Scientist: Which surface of the response regulator TmoT does this nanobody cover?

Colleague: A patch of loops and helices that brings together the target's N-terminal stretch, its middle and its C-terminal end. The structures are computed, and so is every verdict on binding, with no measured affinity behind it.

Scientist: The target sequence is: MDTSHIVSIVDDDDAVRLATASLVRSFGWDVNDFASAEAFLNSGRVDQTSFLISDIRMPGMSGIELHDCLLKQGHAPPTIFITAFPTAVLHAQTQAQGALALLEKPVDANVIAHWLTTALGSP

The starting binder, our initial reference, is: QVQLVESGGGLVQAGGSLRLSCAASESLSRFLRFGWFRQAPGPEREFVATIFIRVGITYYRNSVKGRFTISRDNAKNTVYLQMNNMKPEDTAVYYCAARRRGGGYDVSAYTYWGQGTQVTVSS

Predicted complex (target, then binder):
């Protein structure tokens, strides 16, 4: 049975995480949010995730390490990263791992909507 | 009714190549993901490869990485599995499968299935 698309958001900054979740929900998507990469990995919700939005710099496991872990498990969802401190090195690194994009905080609503519809179609 | 029709199976010598096709009865863009599964004599279908139709992201079973390539041609509504350097253990019935929405990557996650095509690799 096909299920709803679920967007998972991983960010240790409560304000950013909740704002991003609210924005994505306002476009009509279902959202789960997590305060850490470990919380996401231990949630039992990894397999149901249709799209991942992850911060890069977090205590413990970084967003890049999280994505690498999912790749090593054989099935990372389509992913975008967000960061307060974009660099050319980070852009190259996230692109080499197969992420769809690296976005600077605060994220542009139109850019998030674009990637969600590009990867998933409609909510 | 969605129909998926596999073709391209047959007998091949070890080290040889085959290309499987999965023709869909509607636009591939109506689906989030396609996958190939295979079933050798024995009880279980095993995952072989998957492709996210809209963004082109692919994943493979470890034993076929570097030998098999999943691809799609949206204009022909067809998904392919190119199988190179084939081995006797690749012998199986190969099934095309598709899913419109949501997560999950194992057999239970796929809603639409073809009837399968036999692939036999002789030593």
């Amino acid at each position: 049975m096909d299920t709803s698309h679920i967007v998972s958001i991983v960010d240790d900054d409560d304000a950013v995480r909740l704002a991003t979740a609210s924005l994505v929900r306002s476009f009509g998507w279902d959202v789960n949010d997590f305060a850490s990469a470990e919380a996401f990995l231990n949630s039992g919700r990894v397999d149901q995730t249709s799209f991942l939005i992850s911060d890069i710099r977090m205590p413990g496991m970084s967003g890049i390490e999280l994505h690498d872990c999912l790749l090593k498990q054989g099935h990372a969802p389509p992913t975008i990263f967000i960061t307060a401190f974009p660099t050319a090195v980070l852009h190259a690194q996230t692109q080499a791992q197969g992420a769809l994009a690296l976005l600077e905080k605060p994220v542009d609503a139109n850019v998030i909507a674009h990637w969600l519809t590009t990867a998933l179609g409609s909510p | 009714q969605v129909q998926l029709v596999e073709s391209g199976g047959g007998l091949v010598q070890a080290g040889g190549s085959l290309r499987l096709s999965c023709a869909a009865s509607e636009s591939l863009s109506r689906f989030l993901r396609f996958g190939w599964f295979r079933q050798a004599p024995g009880p279980e279908r095993e995952f072989v490869a998957t492709i996210f139709i809209r963004v082109g992201i692919t994943y493979y079973r470890n034993s076929v990485k570097g030998r098999f390539t999943i691809s799609r041609d949206n204009a022909k509504n067809t998904v392919y599995l190119q199988m190179n350097n084939m081995k006797p253990e690749d012998t199986a019935v190969y099934y095309c499968a598709a899913r419109r929405r949501g997560g999950g990557y194992d057999v239970s996650a796929y809603t639409y299935w073809g009837q399968g095509t036999q692939v036999t690799v002789s030593s």

Numbering is sequential along each chain, not by an antibody scheme. What happens with binder mutations Y59F, R99Y and T111R together?

Colleague: They are predicted to weaken binding greatly. In the reference, Y59 of CDR2 lies against target L71, H75 and A76 and hydrogen-bonds to the A76 backbone, while R99 and T111 only graze the target's N-terminus. Losing the tyrosine hydroxyl may matter, but the mutations are not separated, and the candidate has no reliable pose to inspect.

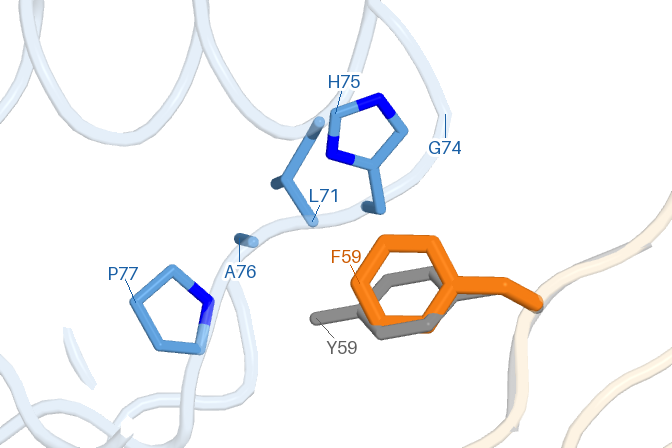
Y59F overlaid on the reference pose near target L71, H75 and A76, with the old side chain gray, the new one orange and target residues blue. Only one of the repeated predictions is pictured each time, with dashes for its possible hydrogen bonds; the text goes by what most predictions agree on, which may be fewer bonds.

Scientist: What about G103S alone?

Colleague: It comes out far behind in the prediction. G103, in CDR3, only brushes target T3 and D47 through S50. The candidate's placement is uncertain, and those faint contacts don't explain the drop.

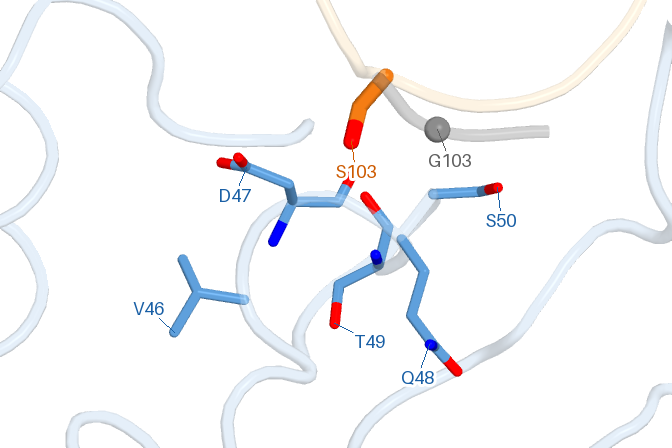
G103S overlaid on the reference pose beside target V46 through S50.

Scientist: And G102S, next door?

Colleague: That is predicted to be very damaging. The G102 backbone hydrogen-bonds to target H5, and with serine no dependable pose emerges. The loop may need glycine's small size or backbone freedom here.

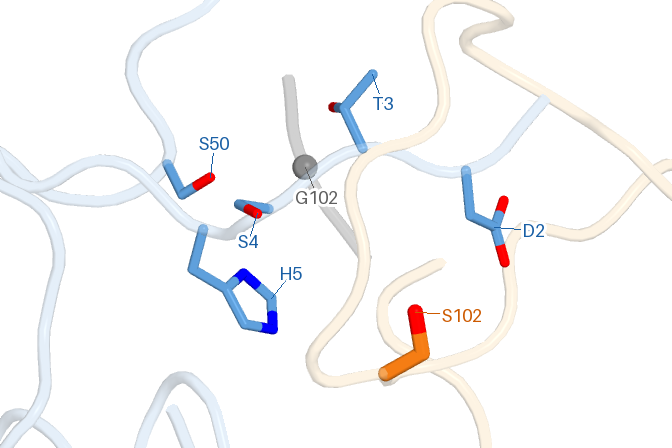
G102S overlaid on the reference pose near target D2 through H5 and S50.

Scientist: How does L32R in CDR1 fare?

Colleague: It is predicted to bind much worse. L32 rests against target H5, and a long, charged arginine plausibly suits that contact poorly, though the modelled complex is too uncertain to show how.

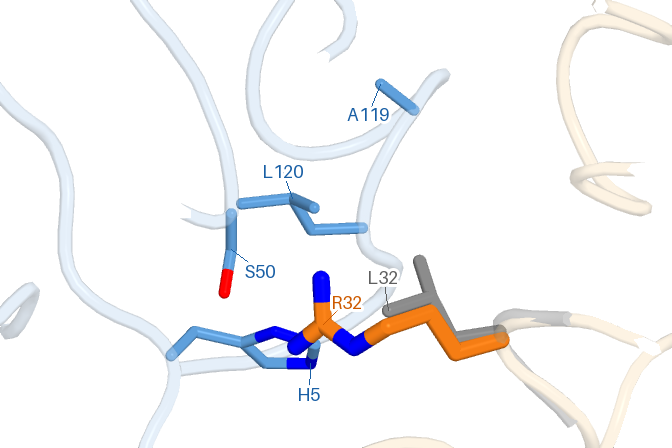
L32R overlaid on the reference pose near target H5, S50, A119 and L120.

Scientist: What does Y105I in CDR3 do?

Colleague: It is predicted to boost binding greatly, and becomes the reference. The tyrosine leans on target H75, whereas isoleucine sits against G74 and hydrogen-bonds to H75 through its own backbone. Binder L32 also gains contact with target S50, R33 bonds to the G74 backbone, and F52 reaches P77, although I57 lets go of P78 and Y59 of A76. The compact side chain seems to let the binder settle differently.

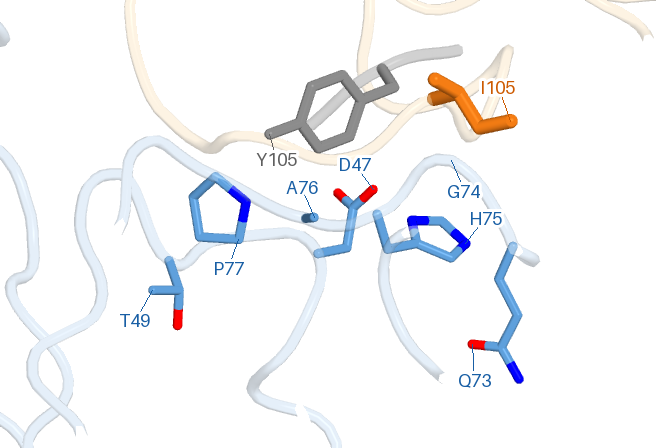
Y105I beside target G74, H75, A76 and P77.

Scientist: How about S29L, F52Y and G103S on that reference?

Colleague: Together they are predicted to strengthen binding, and all are carried forward. Binder position 29 has no lasting contact either way. Y52 keeps the ring against target P77 and P78 and adds a hydrogen bond to the A76 backbone. S103 retains glycine's backbone bonds to D47 and T49, touches P77, and adds bonds to the backbones of V46, T49 and H75. Elsewhere, binder G104 bonds to D47, D106 no longer sits close to that like charge, and Y59 loses K72 and Q73.

No mutation earns sole credit. Still, G103S is damaging in the starting design, so its effect appears to depend on the surrounding residues.

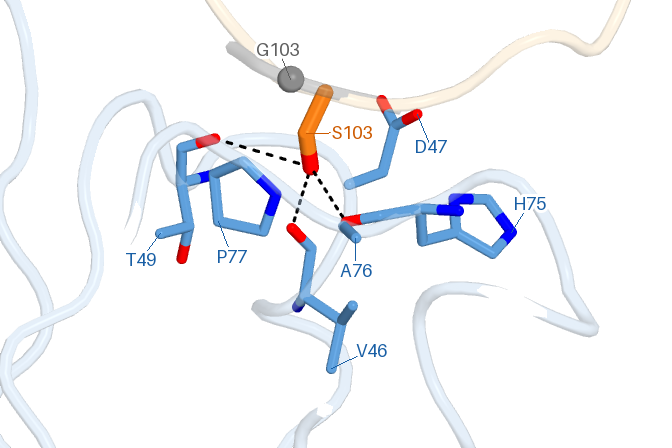
G103S among target V46, D47, T49, H75 and P77.

Scientist: What about V55M, G102L and S103H?

Colleague: They are predicted to diminish binding sharply. In the reference, V55 touches target P78, L100, T118 and A119, the G102 backbone bonds to S50, and S103 holds its hydrogen-bond network. Every replacement is larger, so crowding is plausible, but there is no trustworthy pose to confirm it.

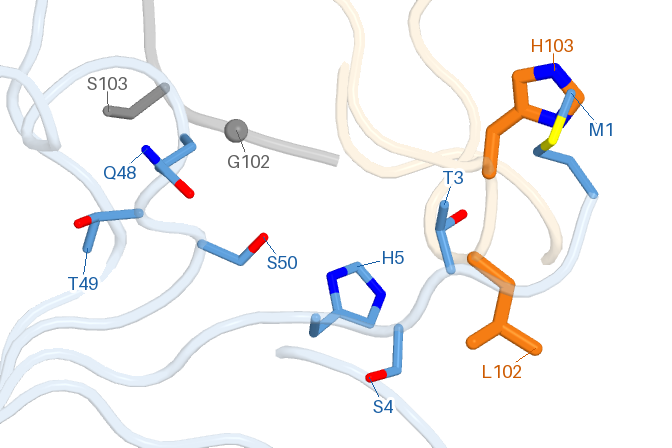
S103H and G102L overlaid on the reference pose near target T3, H5, T49 and S50.

Scientist: And L32I, I57Y and R101G?

Colleague: This candidate falls far behind in the prediction. I32 keeps leucine's contacts with target H5 and S50. Y57 turns glancing contacts into packing against P78 and L100 and a bond to the G98 backbone. However, G101 gives up arginine's bond to the T3 backbone and its packing along T3, S4 and H5, while binder R54 and V55 lose T118. Those losses may outweigh the gains.

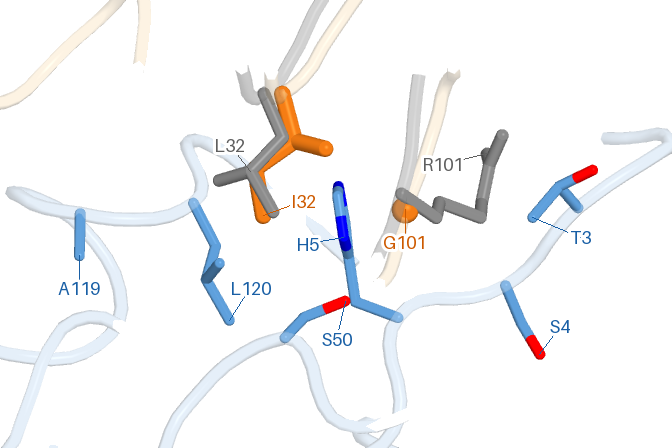
R101G and L32I near target T3, S4, H5 and S50.

Scientist: What is the effect of I105T?

Colleague: It is predicted to weaken binding. Threonine touches target H75 instead of G74, as the original tyrosine does. Binder I57 regains P78, but S103 loses its bond to the H75 backbone and R54 loses T118. Isoleucine's nonpolar fit against G74 may help position the loop.

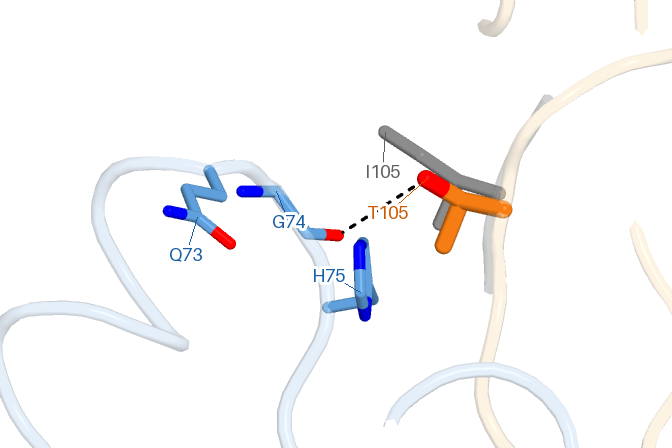
I105T beside target Q73, G74 and H75.

Scientist: How do G102D, S103L and D106L fare?

Colleague: They are predicted to be highly damaging, and the binder finds no clear position. D106 has no persistent contact to lose, but G102 bonds to target S50, and leucine cannot make the side-chain hydrogen bonds of S103. Bulk or charge at this tight stretch could be responsible.

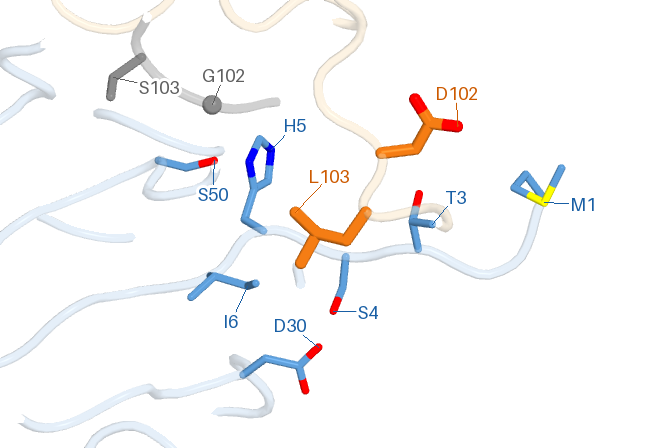
S103L and G102D overlaid on the reference pose near target T3 through I6 and S50.

Scientist: What about S103T, G104S and D106Y?

Colleague: The candidate is predicted to bind far worse. S104 keeps glycine's backbone bond to target D47 and adds side-chain contact there, and Y106 newly meets H75. T103 holds on to D47, H75 and P77 but loses serine's bonds to V46 and T49. Perhaps even an extra methyl disturbs the network, though its effect is not isolated.

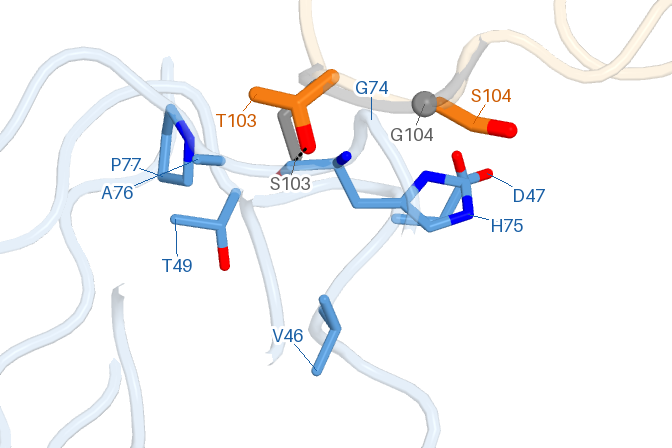
S103T and G104S near target V46, D47, T49, H75 and P77.

Scientist: And R33N, R54W and Y59H?

Colleague: They are predicted to diminish binding greatly. In the reference, R33 bonds to the target's G74 backbone, R54 lies along T118 through G121, and Y59 bonds to the L71 backbone and touches G74. Shorter residues at 33 and 59 may not reach, and tryptophan may fit poorly, but the new contacts cannot be resolved.

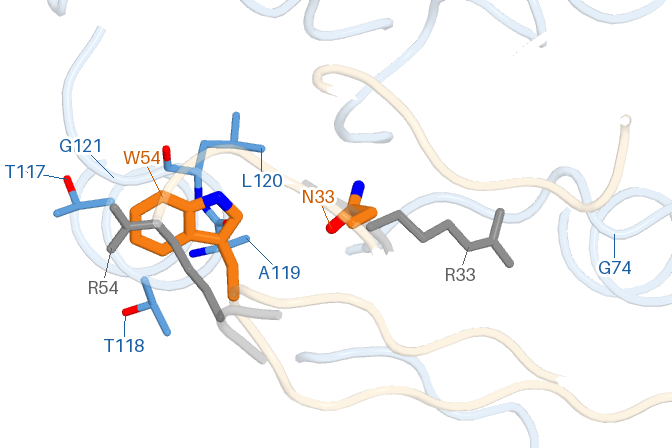
R54W and R33N overlaid on the reference pose near target G74 and T117 through G121.

Scientist: What do R101T, S103A and G104P do?

Colleague: They put the candidate far behind in the prediction, without a credible pose. Threonine lacks the reach of R101 along target T3 through H5, and alanine lacks the S103 hydroxyl. Proline stiffens the loop and removes the backbone NH where G104 bonds to D47. Any of these could contribute.

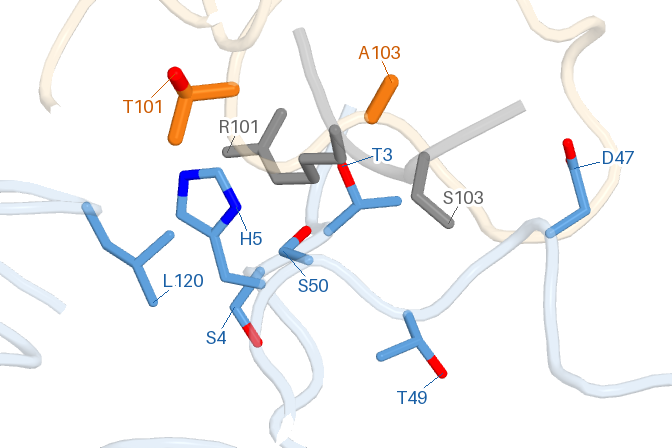
S103A and R101T overlaid on the reference pose near target T3 through H5, D47 and T49.

Scientist: How about R54Q, G102K and I105F?

Colleague: Predicted binding is much weaker. The mutations shorten the side chain lying along target T118 through G121, replace the glycine bonded to S50, and put a ring back where I105 meets G74. The last two echo earlier setbacks, but the uncertain pose leaves the cause open.

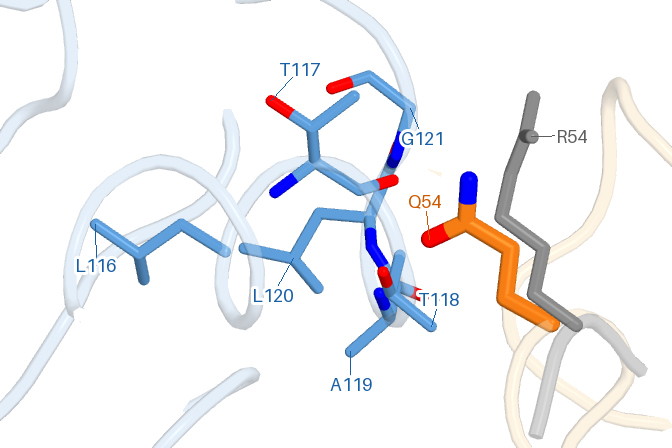
R54Q overlaid on the reference pose beside target L116 through G121.

Scientist: And L32N, R54Y and I105L?

Colleague: These are predicted to be severely damaging, with no settled arrangement of the complex. Asparagine makes the L32 contact with target H5 and S50 polar, tyrosine replaces flexible R54 beside T118 through G121, and leucine shifts the branching next to G74. I can't say whether I105L alone would be tolerated.

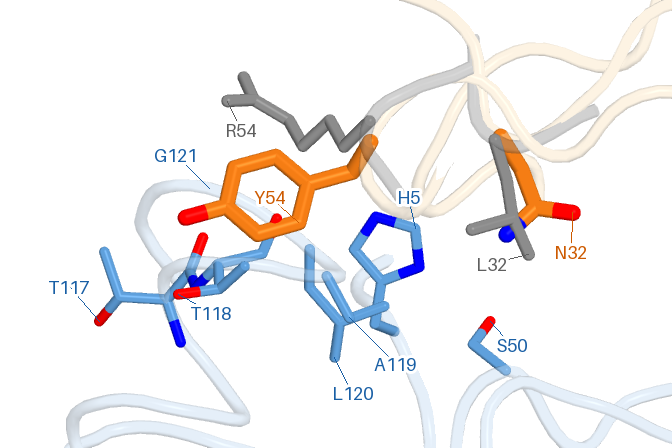
R54Y and L32N overlaid on the reference pose near target H5, S50 and T118 through G121.

Scientist: What happens with F34V, D106T and A109S?

Colleague: The set is predicted to be advantageous and becomes the reference. Binder position 34 makes no sustained contact before or after. T106 grazes target H75, where aspartate has no steady partner, and S109 hydrogen-bonds to D47, which alanine only brushes. Adding a hydroxyl and removing a negative charge could both suit acidic D47, but their shares are unknown.

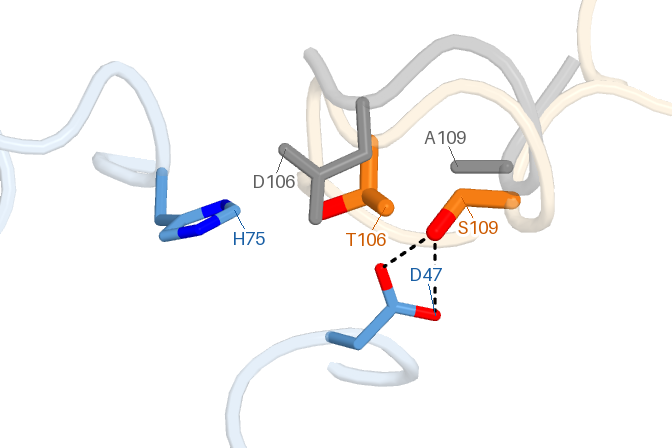
A109S and D106T near target D47 and H75.

Scientist: Which design is best overall?

Colleague: That one, which is predicted to bind far better than the start, with a confidently modelled interface. It carries S29L, F34V, F52Y, G103S, Y105I, D106T and A109S.

Its sequence is: QVQLVESGGGLVQAGGSLRLSCAASESLLRFLRVGWFRQAPGPEREFVATIYIRVGITYYRNSVKGRFTISRDNAKNTVYLQMNNMKPEDTAVYYCAARRRGSGITVSSYTYWGQGTQVTVSS

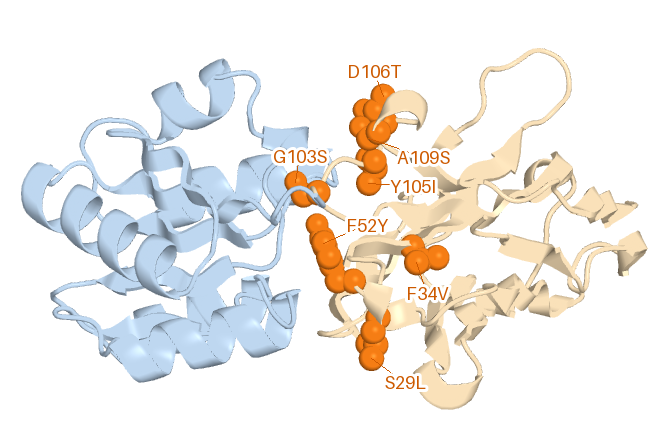
The whole final complex, with the target pale blue, the binder pale orange and side chains that differ from the start as orange spheres.

Scientist: So what does this target want from a binder?

Colleague: The predictions favor hydrogen bonds to its exposed backbone, from a CDR3 that stays small at the tip. That means glycine at binder 102, serine at 103 where the surroundings let it reach target V46, T49 and H75, and isoleucine at 105 against G74. Binder R33, Y52 and R101 reach the backbones of target G74, A76 and T3. Target D47 takes a hydrogen bond from S109 and, in the final model, a salt bridge from R99. Around these, nonpolar L32 covers target H5 and S50, while V55 and the long R54 cover L100 and the C-terminal helix.

The predictions disfavor replacing G102, arginine at 32, and tyrosine or threonine at 105. Less certainly, since those mutations come in groups, they argue against anything larger than serine at 103 and against replacing R54, R101 or G104.